Q: An asparagine, able both to give and to accept hydrogen bonds, sits in the middle of a mostly helical site on our target, the nitrogen fixation protein NifQ from an unclassified Psychromonas. The binder is a nanobody.

The target sequence is: MQKNANYDEYRHIGERPIIFPFSCSVDLSALNQIFFKQIISAQLTGKAALPHGLGLDSASYNEIVKKLNCTEINALEIQWQKSERSIIHQRAEIQEELLGLRGEERNELVNLLANDANQEISDAMQIAIIVATACLTSFHLWSSLGLQDRAQLGSLLKYNFPALHAKNKNNMRWKRFFYRCLCEQGGDYICKAPTCEACRSYAECFA

The starting design is: DVQLVESGGGLVQPGGSLRLSCAASESLARINLVAWYRQGPGEQRELVAVITNRDRRNYADSVKGRFTISRDNAKNMVYLLMSNLRPEDTAVYYCNRLLGGPWGQGTQVTVSS

Backbone model:
Amino acid sequence: MQKNANYDEYRHIGERPIIFPFSCSVDLSALNQIFFKQIISAQLTGKAALPHGLGLDSASYNEIVKKLNCTEINALEIQWQKSERSIIHQRAEIQEELLGLRGEERNELVNLLANDANQEISDAMQIAIIVATACLTSFHLWSSLGLQDRAQLGSLLKYNFPALHAKNKNNMRWKRFFYRCLCEQGGDYICKAPTCEACRSYAECFA
Amino acid sequence: DVQLVESGGGLVQPGGSLRLSCAASESLARINLVAWYRQGPGEQRELVAVITNRDRRNYADSVKGRFTISRDNAKNMVYLLMSNLRPEDTAVYYCNRLLGGPWGQGTQVTVSS
Repeated sequence: MQKNANYDEYRHIGERPIIFPFSCSVDLSALNQIFFKQIISAQLTGKAALPHGLGLDSASYNEIVKKLNCTEINALEIQWQKSERSIIHQRAEIQEELLGLRGEERNELVNLLANDANQEISDAMQIAIIVATACLTSFHLWSSLGLQDRAQLGSLLKYNFPALHAKNKNNMRWKRFFYRCLCEQGGDYICKAPTCEACRSYAECFA
Repeated sequence: DVQLVESGGGLVQPGGSLRLSCAASESLARINLVAWYRQGPGEQRELVAVITNRDRRNYADSVKGRFTISRDNAKNMVYLLMSNLRPEDTAVYYCNRLLGGPWGQGTQVTVSS
């Protein structure tokens, strides 16, 4: 049964329904529930290039998992806790180290995304943080997020960041488009030596 | 790099208000994101509020409607206005970049009757 269709329709017309006081509690948006479930499942099973927690603070991540209330996710979290020495854990730790080294770059990307976030989607900020964190890898952005393909990434971006999505008029690869936006805004050190241009996987970063 | 220093904490009664300040050592205009975090006794540090360089704001659910983050680039300040304070808001409050460097000393907020 489809939940809260009426709230989604109000969001579309630029008005946000105000349902006191329960509209103030965080219900994950219907479409972002799908994205969160897919991204979290992919990270927990080694199919994404993200740290555990997706670059979010622990409280935010735990709140999302709780609100998803998904048996599969809960089981994967339990398995994650039991598999501390697995290759999947080691890969996630590498992504955590990358985030630590490139935190300022990640923050610039969050700022870019958040400035164009759909104000009617309260969890768009969490999506911005996750997407920015995934941008730090050398893989395709949709692959780093554990999404199915570029089209699914496009849907995620259109839903959460419609203004930024519309600015990509030439249908540029999303990661390349984001870094171009930062370069045009005066992010000189990103333009001087983009990580993708300095590495052997340049085409993958911008394809 | 930019240092961010917290101040303005104190003892306040439930229902009261308090404004925290975050002073930047360099021009705040070059700092894209500033966040307030808090850590209660025996708890993990949690993100409370975020503000972008264009004043886009986001809040934790536990503080929505009660807390307001703002920035004043001319004064190199970020503020957290806390109203309708509850005992569970008792914590050390920190300002930092969203994924930032070392944590400052923080400023203690105690909400008690």

How should I read what follows?

A: Every structure and every effect on binding here is computed, and none is measured. Numbering runs sequentially along each chain, with no antibody scheme, which makes that target asparagine N111. Swaps are always in the binder, and each mutant is built from and compared with the working design, the best one so far.

Q: Tell me plainly whether R54→F is predicted to help or harm binding.

A: It harms it badly. In CDR2, R54 rests against the target's N115 and forms a salt bridge with its D116. Phenylalanine has no charge to offer that acid, and the mutant finds no reliable placement.

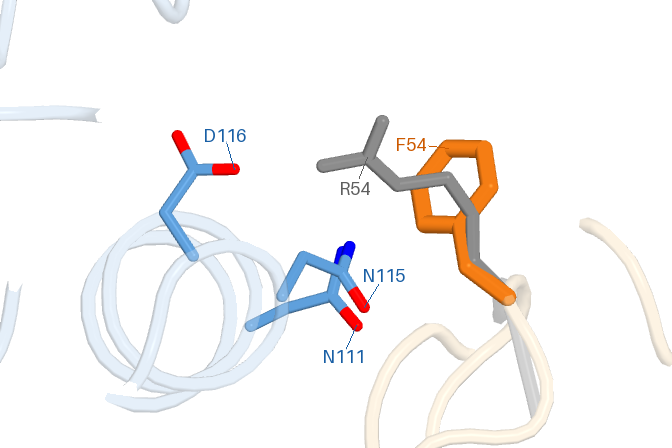
R54→F laid onto the earlier pose near N111, N115 and D116, with the old side chain gray, the new one orange and target residues blue. In every panel, a dashed line is a polar contact in that particular model; a bond that most other predictions lack is treated as absent in the text.

Q: Does R54→P bring stronger predicted binding than the working design has?

A: No, it weakens sharply, and the pose is uncertain. Proline also gives up the charge, and it constrains the backbone. Both results suggest that a long, polar side chain suits this spot.

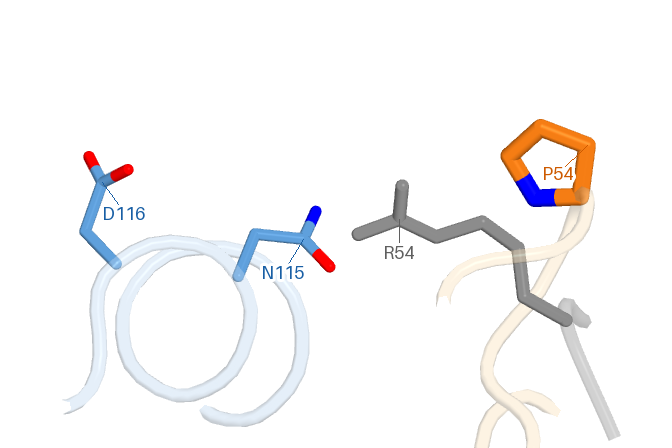
R54→P beside the target's N115 and D116.

Q: Does modelled binding survive R56→P intact?

A: No, it falls steeply, with no dependable pose. R56, also in CDR2, reaches a target loop, hydrogen bonding to the backbone of A117 and lying against Q119. Proline has neither the reach nor a donor, which probably matters.

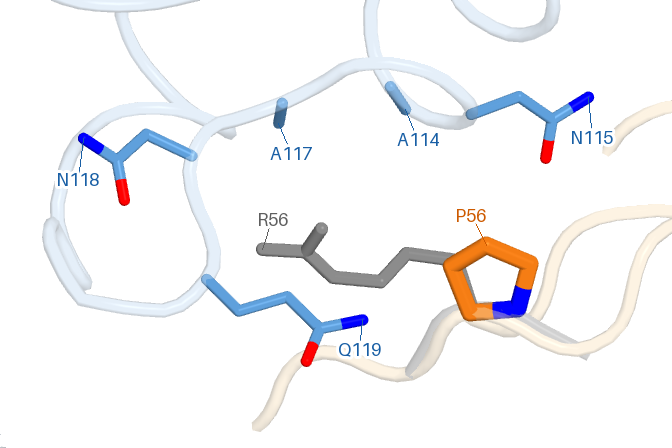
R56→P laid onto the earlier pose near the target's A117 and Q119.

Q: Claim: T52→R makes a better predicted binder. Agree or disagree?

A: Disagree; it is far worse. The small T52 of CDR2 sits against the target's A114 and hydrogen bonds to its N115. Arginine may be too large for a place so near the helix, though the mutant has no trustworthy pose to show that.

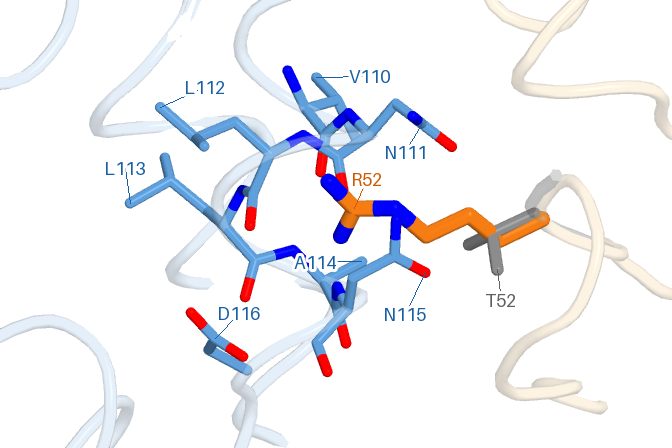
T52→R laid onto the earlier pose near the target's N111, A114 and N115.

Q: Does R56→F + L98→I help or harm in the predictions?

A: It harms greatly, leaving no settled pose. Phenylalanine cannot make R56's hydrogen bond to the target's A117. In CDR3, L98 covers the target's hydrophobic V110 and I129, and isoleucine branches differently. Either swap could be responsible.

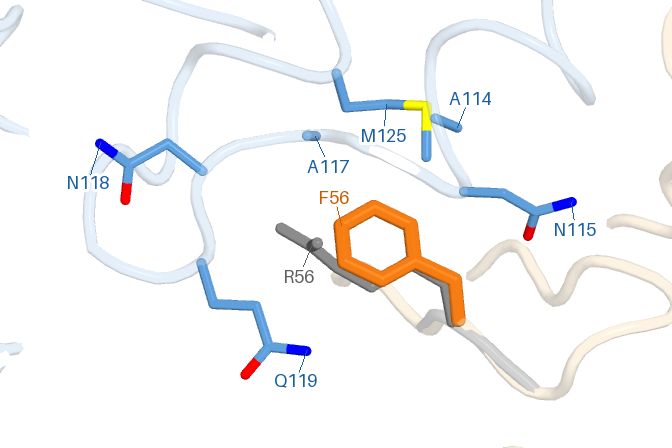
R56→F laid onto the earlier pose near the target's A117, Q119 and M125.

Q: Is N53→R expected to strengthen binding?

A: No, binding weakens severely and the placement is unreliable. N53 in CDR2 hydrogen bonds to the target's N111 and N115, and its backbone bonds to N111 too. A long arginine would probably overshoot partners that a short side chain meets.

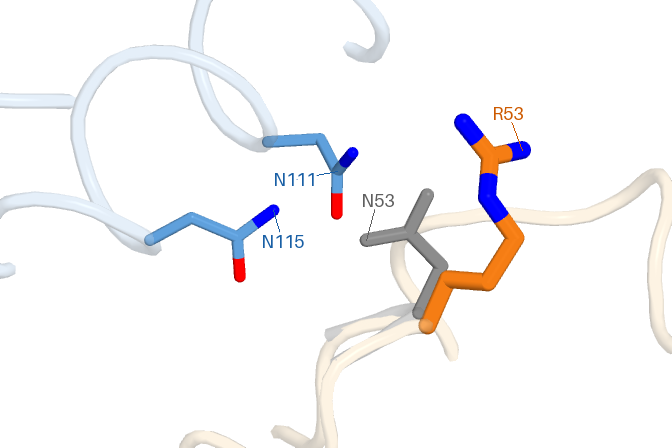
N53→R laid onto the earlier pose near the target's N111 and N115.

Q: Does predicted binding come through R97→I intact?

A: No, it weakens. R97 in CDR3 forms a salt bridge with the target's E104, whereas isoleucine only grazes its N107. The binder gains hydrogen bonds from D61 to the target's S122 and from L98's backbone to N107. However, L98 leaves the target's V110 and I129, and the binder's L99 leaves the target's own L99. The cost may lie in this rearrangement of CDR3.

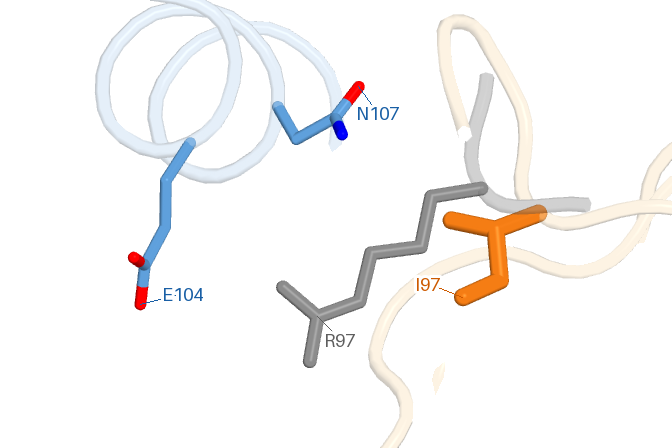
R97→I beside the target's E104 and N107.

Q: Claim: L33→F improves modelled binding. Agree?

A: Disagree; it is much worse, with no credible pose. L33 in CDR1 nestles against the target's N107, V110 and N111. Phenylalanine is also hydrophobic, so its larger, rigid ring is the likely trouble.

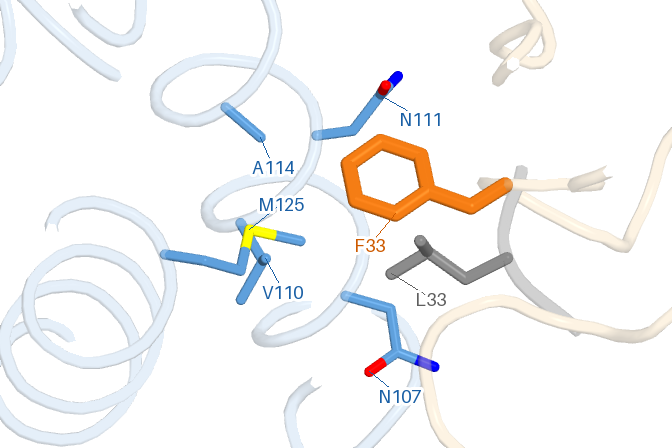
L33→F beside the target's N107, V110 and N111.

Q: Plainly, is T52→N + D55→G predicted to help or harm?

A: To harm, heavily, and no clear pose emerges. Asparagine changes the shape that T52 presents to the target's A114 and N115. The binder's D55 has no steady target contact, but glycine could loosen CDR2. This mutant cannot separate the two effects.

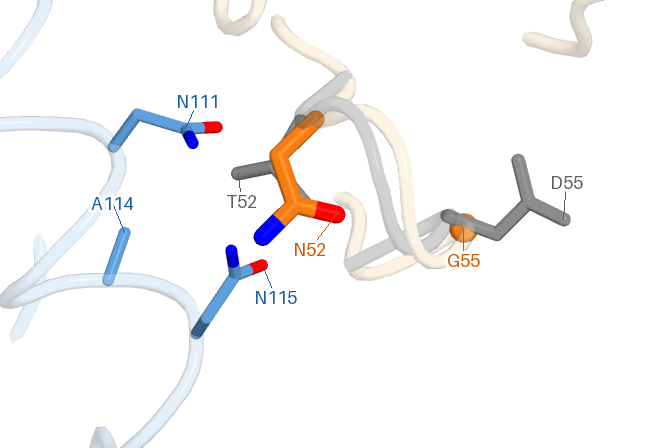
T52→N + D55→G laid onto the earlier pose near the target's N111, A114 and N115.

Q: Does N32→S bring stronger computed binding?

A: Yes, stronger binding results. N32 in CDR1 simply leans on the target's N111. Serine keeps that contact and adds a hydrogen bond to the target's E108, plausibly because its short hydroxyl is well placed for the carboxylate. The framework's Q44 also meets the target's S58. This mutant becomes the working design.

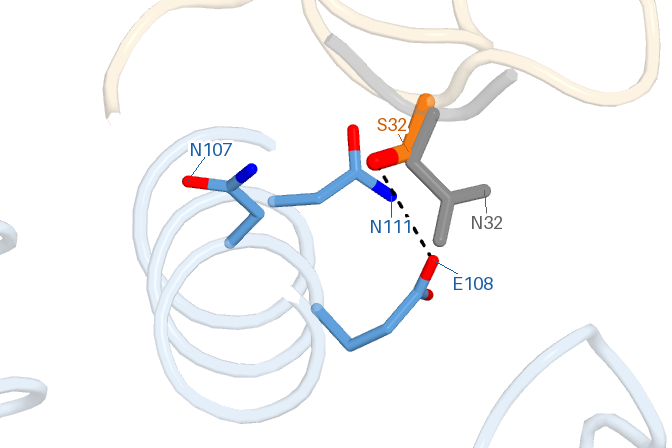
N32→S beside the target's N107, E108 and N111.

Q: Does predicted binding survive T52→N on its own?

A: No, it drops sharply, and the pose is doubtful. T52 now rests on the target's A114 and N115, still hydrogen bonding to the latter. Asparagine is polar too, so polarity is apparently not enough; as with arginine, threonine's compact shape seems to be missed.

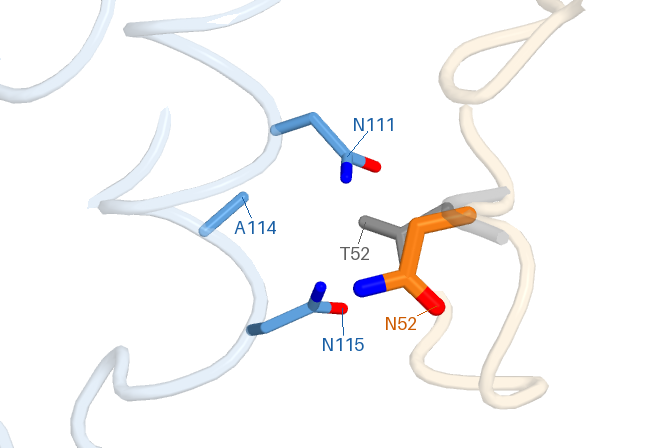
T52→N laid onto the earlier pose near the target's A114 and N115.

Q: Claim: N53→D + N58→F is the better predicted binder. Agree or disagree?

A: Agree, by a wide margin. D53 keeps the hydrogen bonds to the target's N111 and N115. In CDR2, N58 bonds to the backbone of the target's S122 and touches its M125; F58 gives up that bond but spreads over A114, A117 and M125. A ring suits those nonpolar side chains, though the gain belongs to the pair of swaps. Both enter the working design.

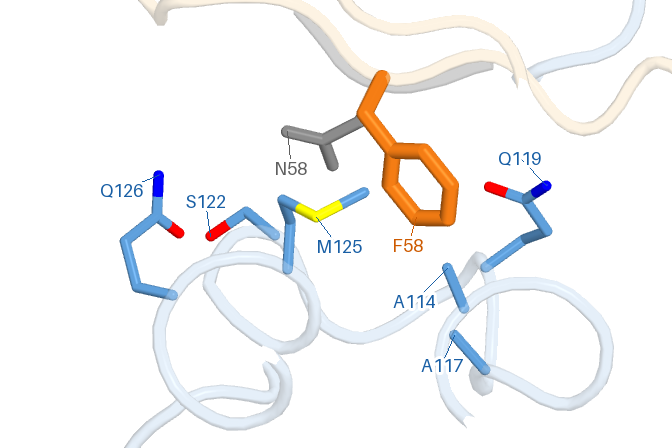
N58→F among the target's A114, A117, S122 and M125.

Q: Tell me whether S32→T + F58→L helps or harms modelled binding.

A: It harms it greatly. T32 still touches the target's N111 but loses the hydrogen bond to E108, despite having a hydroxyl. L58 keeps the target's A114 and M125 but no longer reaches A117. Both losses are plausible causes.

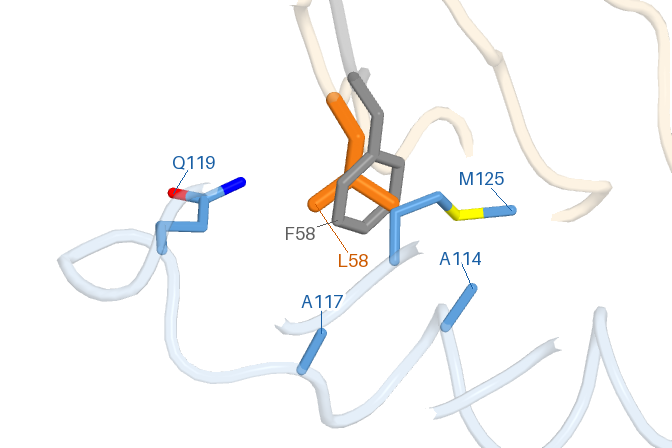
F58→L beside the target's A114, A117 and M125.

Q: Is binding expected to be stronger with L99→F?

A: Yes, it is stronger. The binder's L99, in CDR3, lies on the target's L99, G103 and R106, with a backbone hydrogen bond to N107. Phenylalanine leaves the target's L99, keeps the rest, and adds packing against N107 and I129. Glycine's lack of a side chain probably leaves room for the ring. F99 joins the working design.

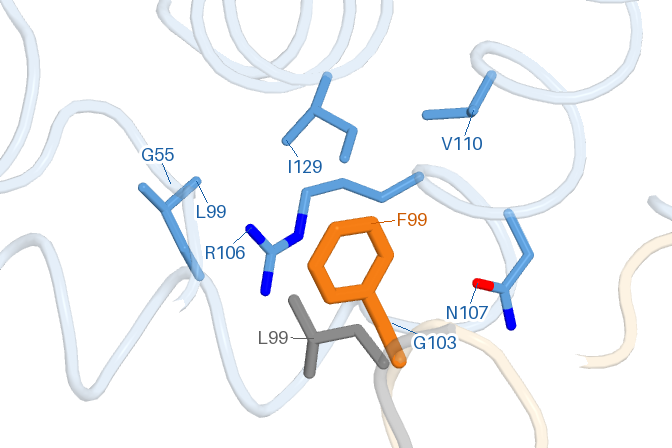
L99→F among the target's G103, R106, N107 and I129.

Q: Does computed binding survive R97→D intact?

A: No, it weakens greatly, and the direct contacts don't explain why. In this working design R97 only brushes the target's N107, as does aspartate. The binder's F99 shifts from the target's I129 to its L99, and Q44 gains a hydrogen bond to its N62. As with isoleucine, CDR3 may be unsettled, and an acid could also be unwelcome near the target's E104.

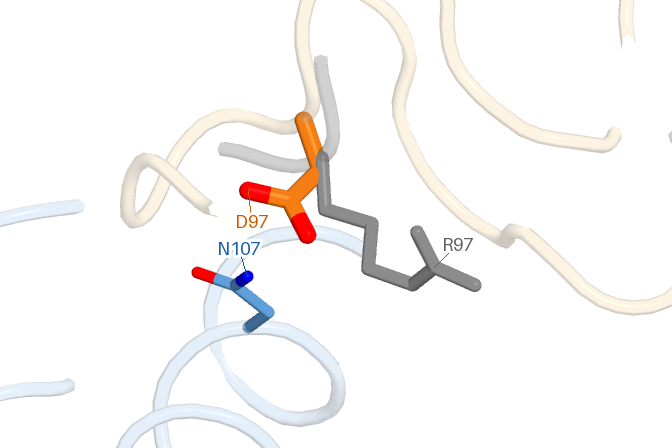
R97→D beside the target's N107.

Q: Claim: T52→L + F99→D is predicted to bind better. Agree?

A: Disagree; it is far worse and has no convincing pose. Leucine lacks T52's hydroxyl for the target's N115, while aspartate puts a charge where F99's ring covers the target's G103 and I129. The blame cannot be divided.

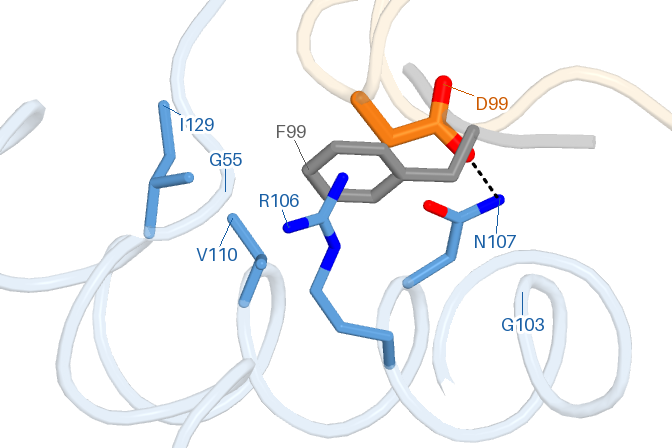
F99→D near the target's G103, R106 and I129.

Q: Does D53→N + F99→L help or harm predicted binding?

A: It harms. N53 retains the hydrogen bonds to the target's N111 and N115 and adds packing on N111, while Q44 picks up the target's S58 and N62. Leucine, though, touches only the target's L99 and R106, losing G103, I129 and the backbone bond to N107. That fits the earlier gain from phenylalanine alone, but leaves the value of D53 open.

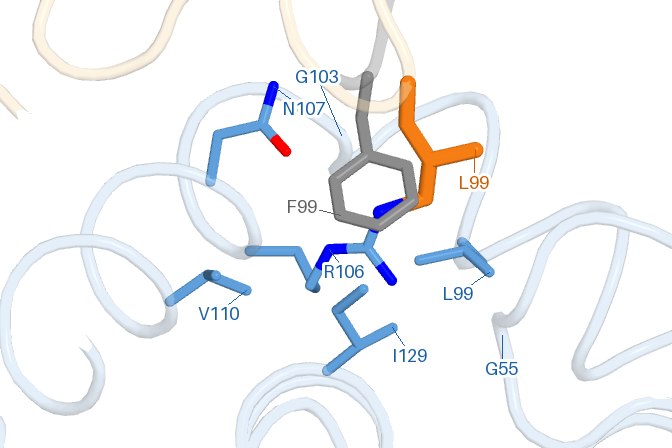
F99→L beside the target's L99, R106, N107 and I129.

Q: Does R56→F + F58→Y bring stronger modelled binding?

A: No, it is much weaker. R56 hydrogen bonds to the backbone of the target's N115 and A117; F56 instead lies on A114, A117, Q119 and M125. Y58 keeps M125 and gains packing and a hydrogen bond with the target's Q126, but leaves A114 and A117. T52 also loses its packing on N115. The new contacts apparently don't repay the losses, though neither swap is tested alone.

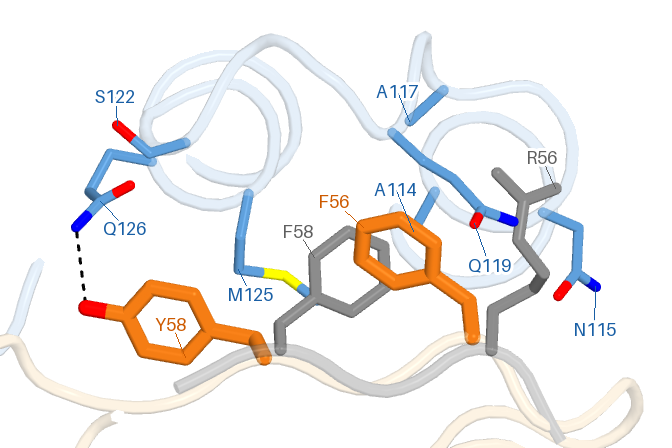
R56→F + F58→Y near the target's A114, N115, A117, M125 and Q126.

Q: Which design comes out best overall?

A: The one carrying N32→S + N53→D + N58→F + L99→F. It is predicted to bind far better than the start, with a confidently modelled interface.

Its sequence is: DVQLVESGGGLVQPGGSLRLSCAASESLARISLVAWYRQGPGEQRELVAVITDRDRRFYADSVKGRFTISRDNAKNMVYLLMSNLRPEDTAVYYCNRLFGGPWGQGTQVTVSS

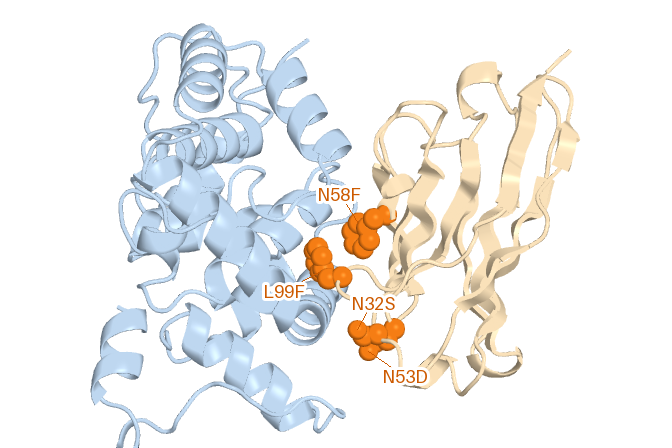
The whole final complex, with the target pale blue, the binder pale orange and side chains that differ from the start as orange spheres.

Q: What does this target want from a binder?

A: The predictions favor short polar side chains along the target's central helix: serine at binder position 32 for E108, threonine at 52 for N115, and aspartate or perhaps asparagine at 53 for N111 and N115.

Around these they favor fitted hydrophobic groups. F58 covers the target's A114, A117 and M125, and F99 spans its G103, R106, N107 and I129. L33 and L98 meet the target's V110, and V50 its M125. At the edge, the framework's D61 pairs with the target's K67.

They also favor keeping the binder's arginines. R56 bonds to the target's backbone, while R54 and R97 resist the replacements tried, even though neither retains its starting salt bridge in the final model.

The things to avoid are larger side chains at 33, 52 and 53, proline at 54 or 56, and an acid at 97. Phenylalanine is favored where it covers nonpolar surface and has room, and disfavored where it replaces an arginine reaching for polar partners.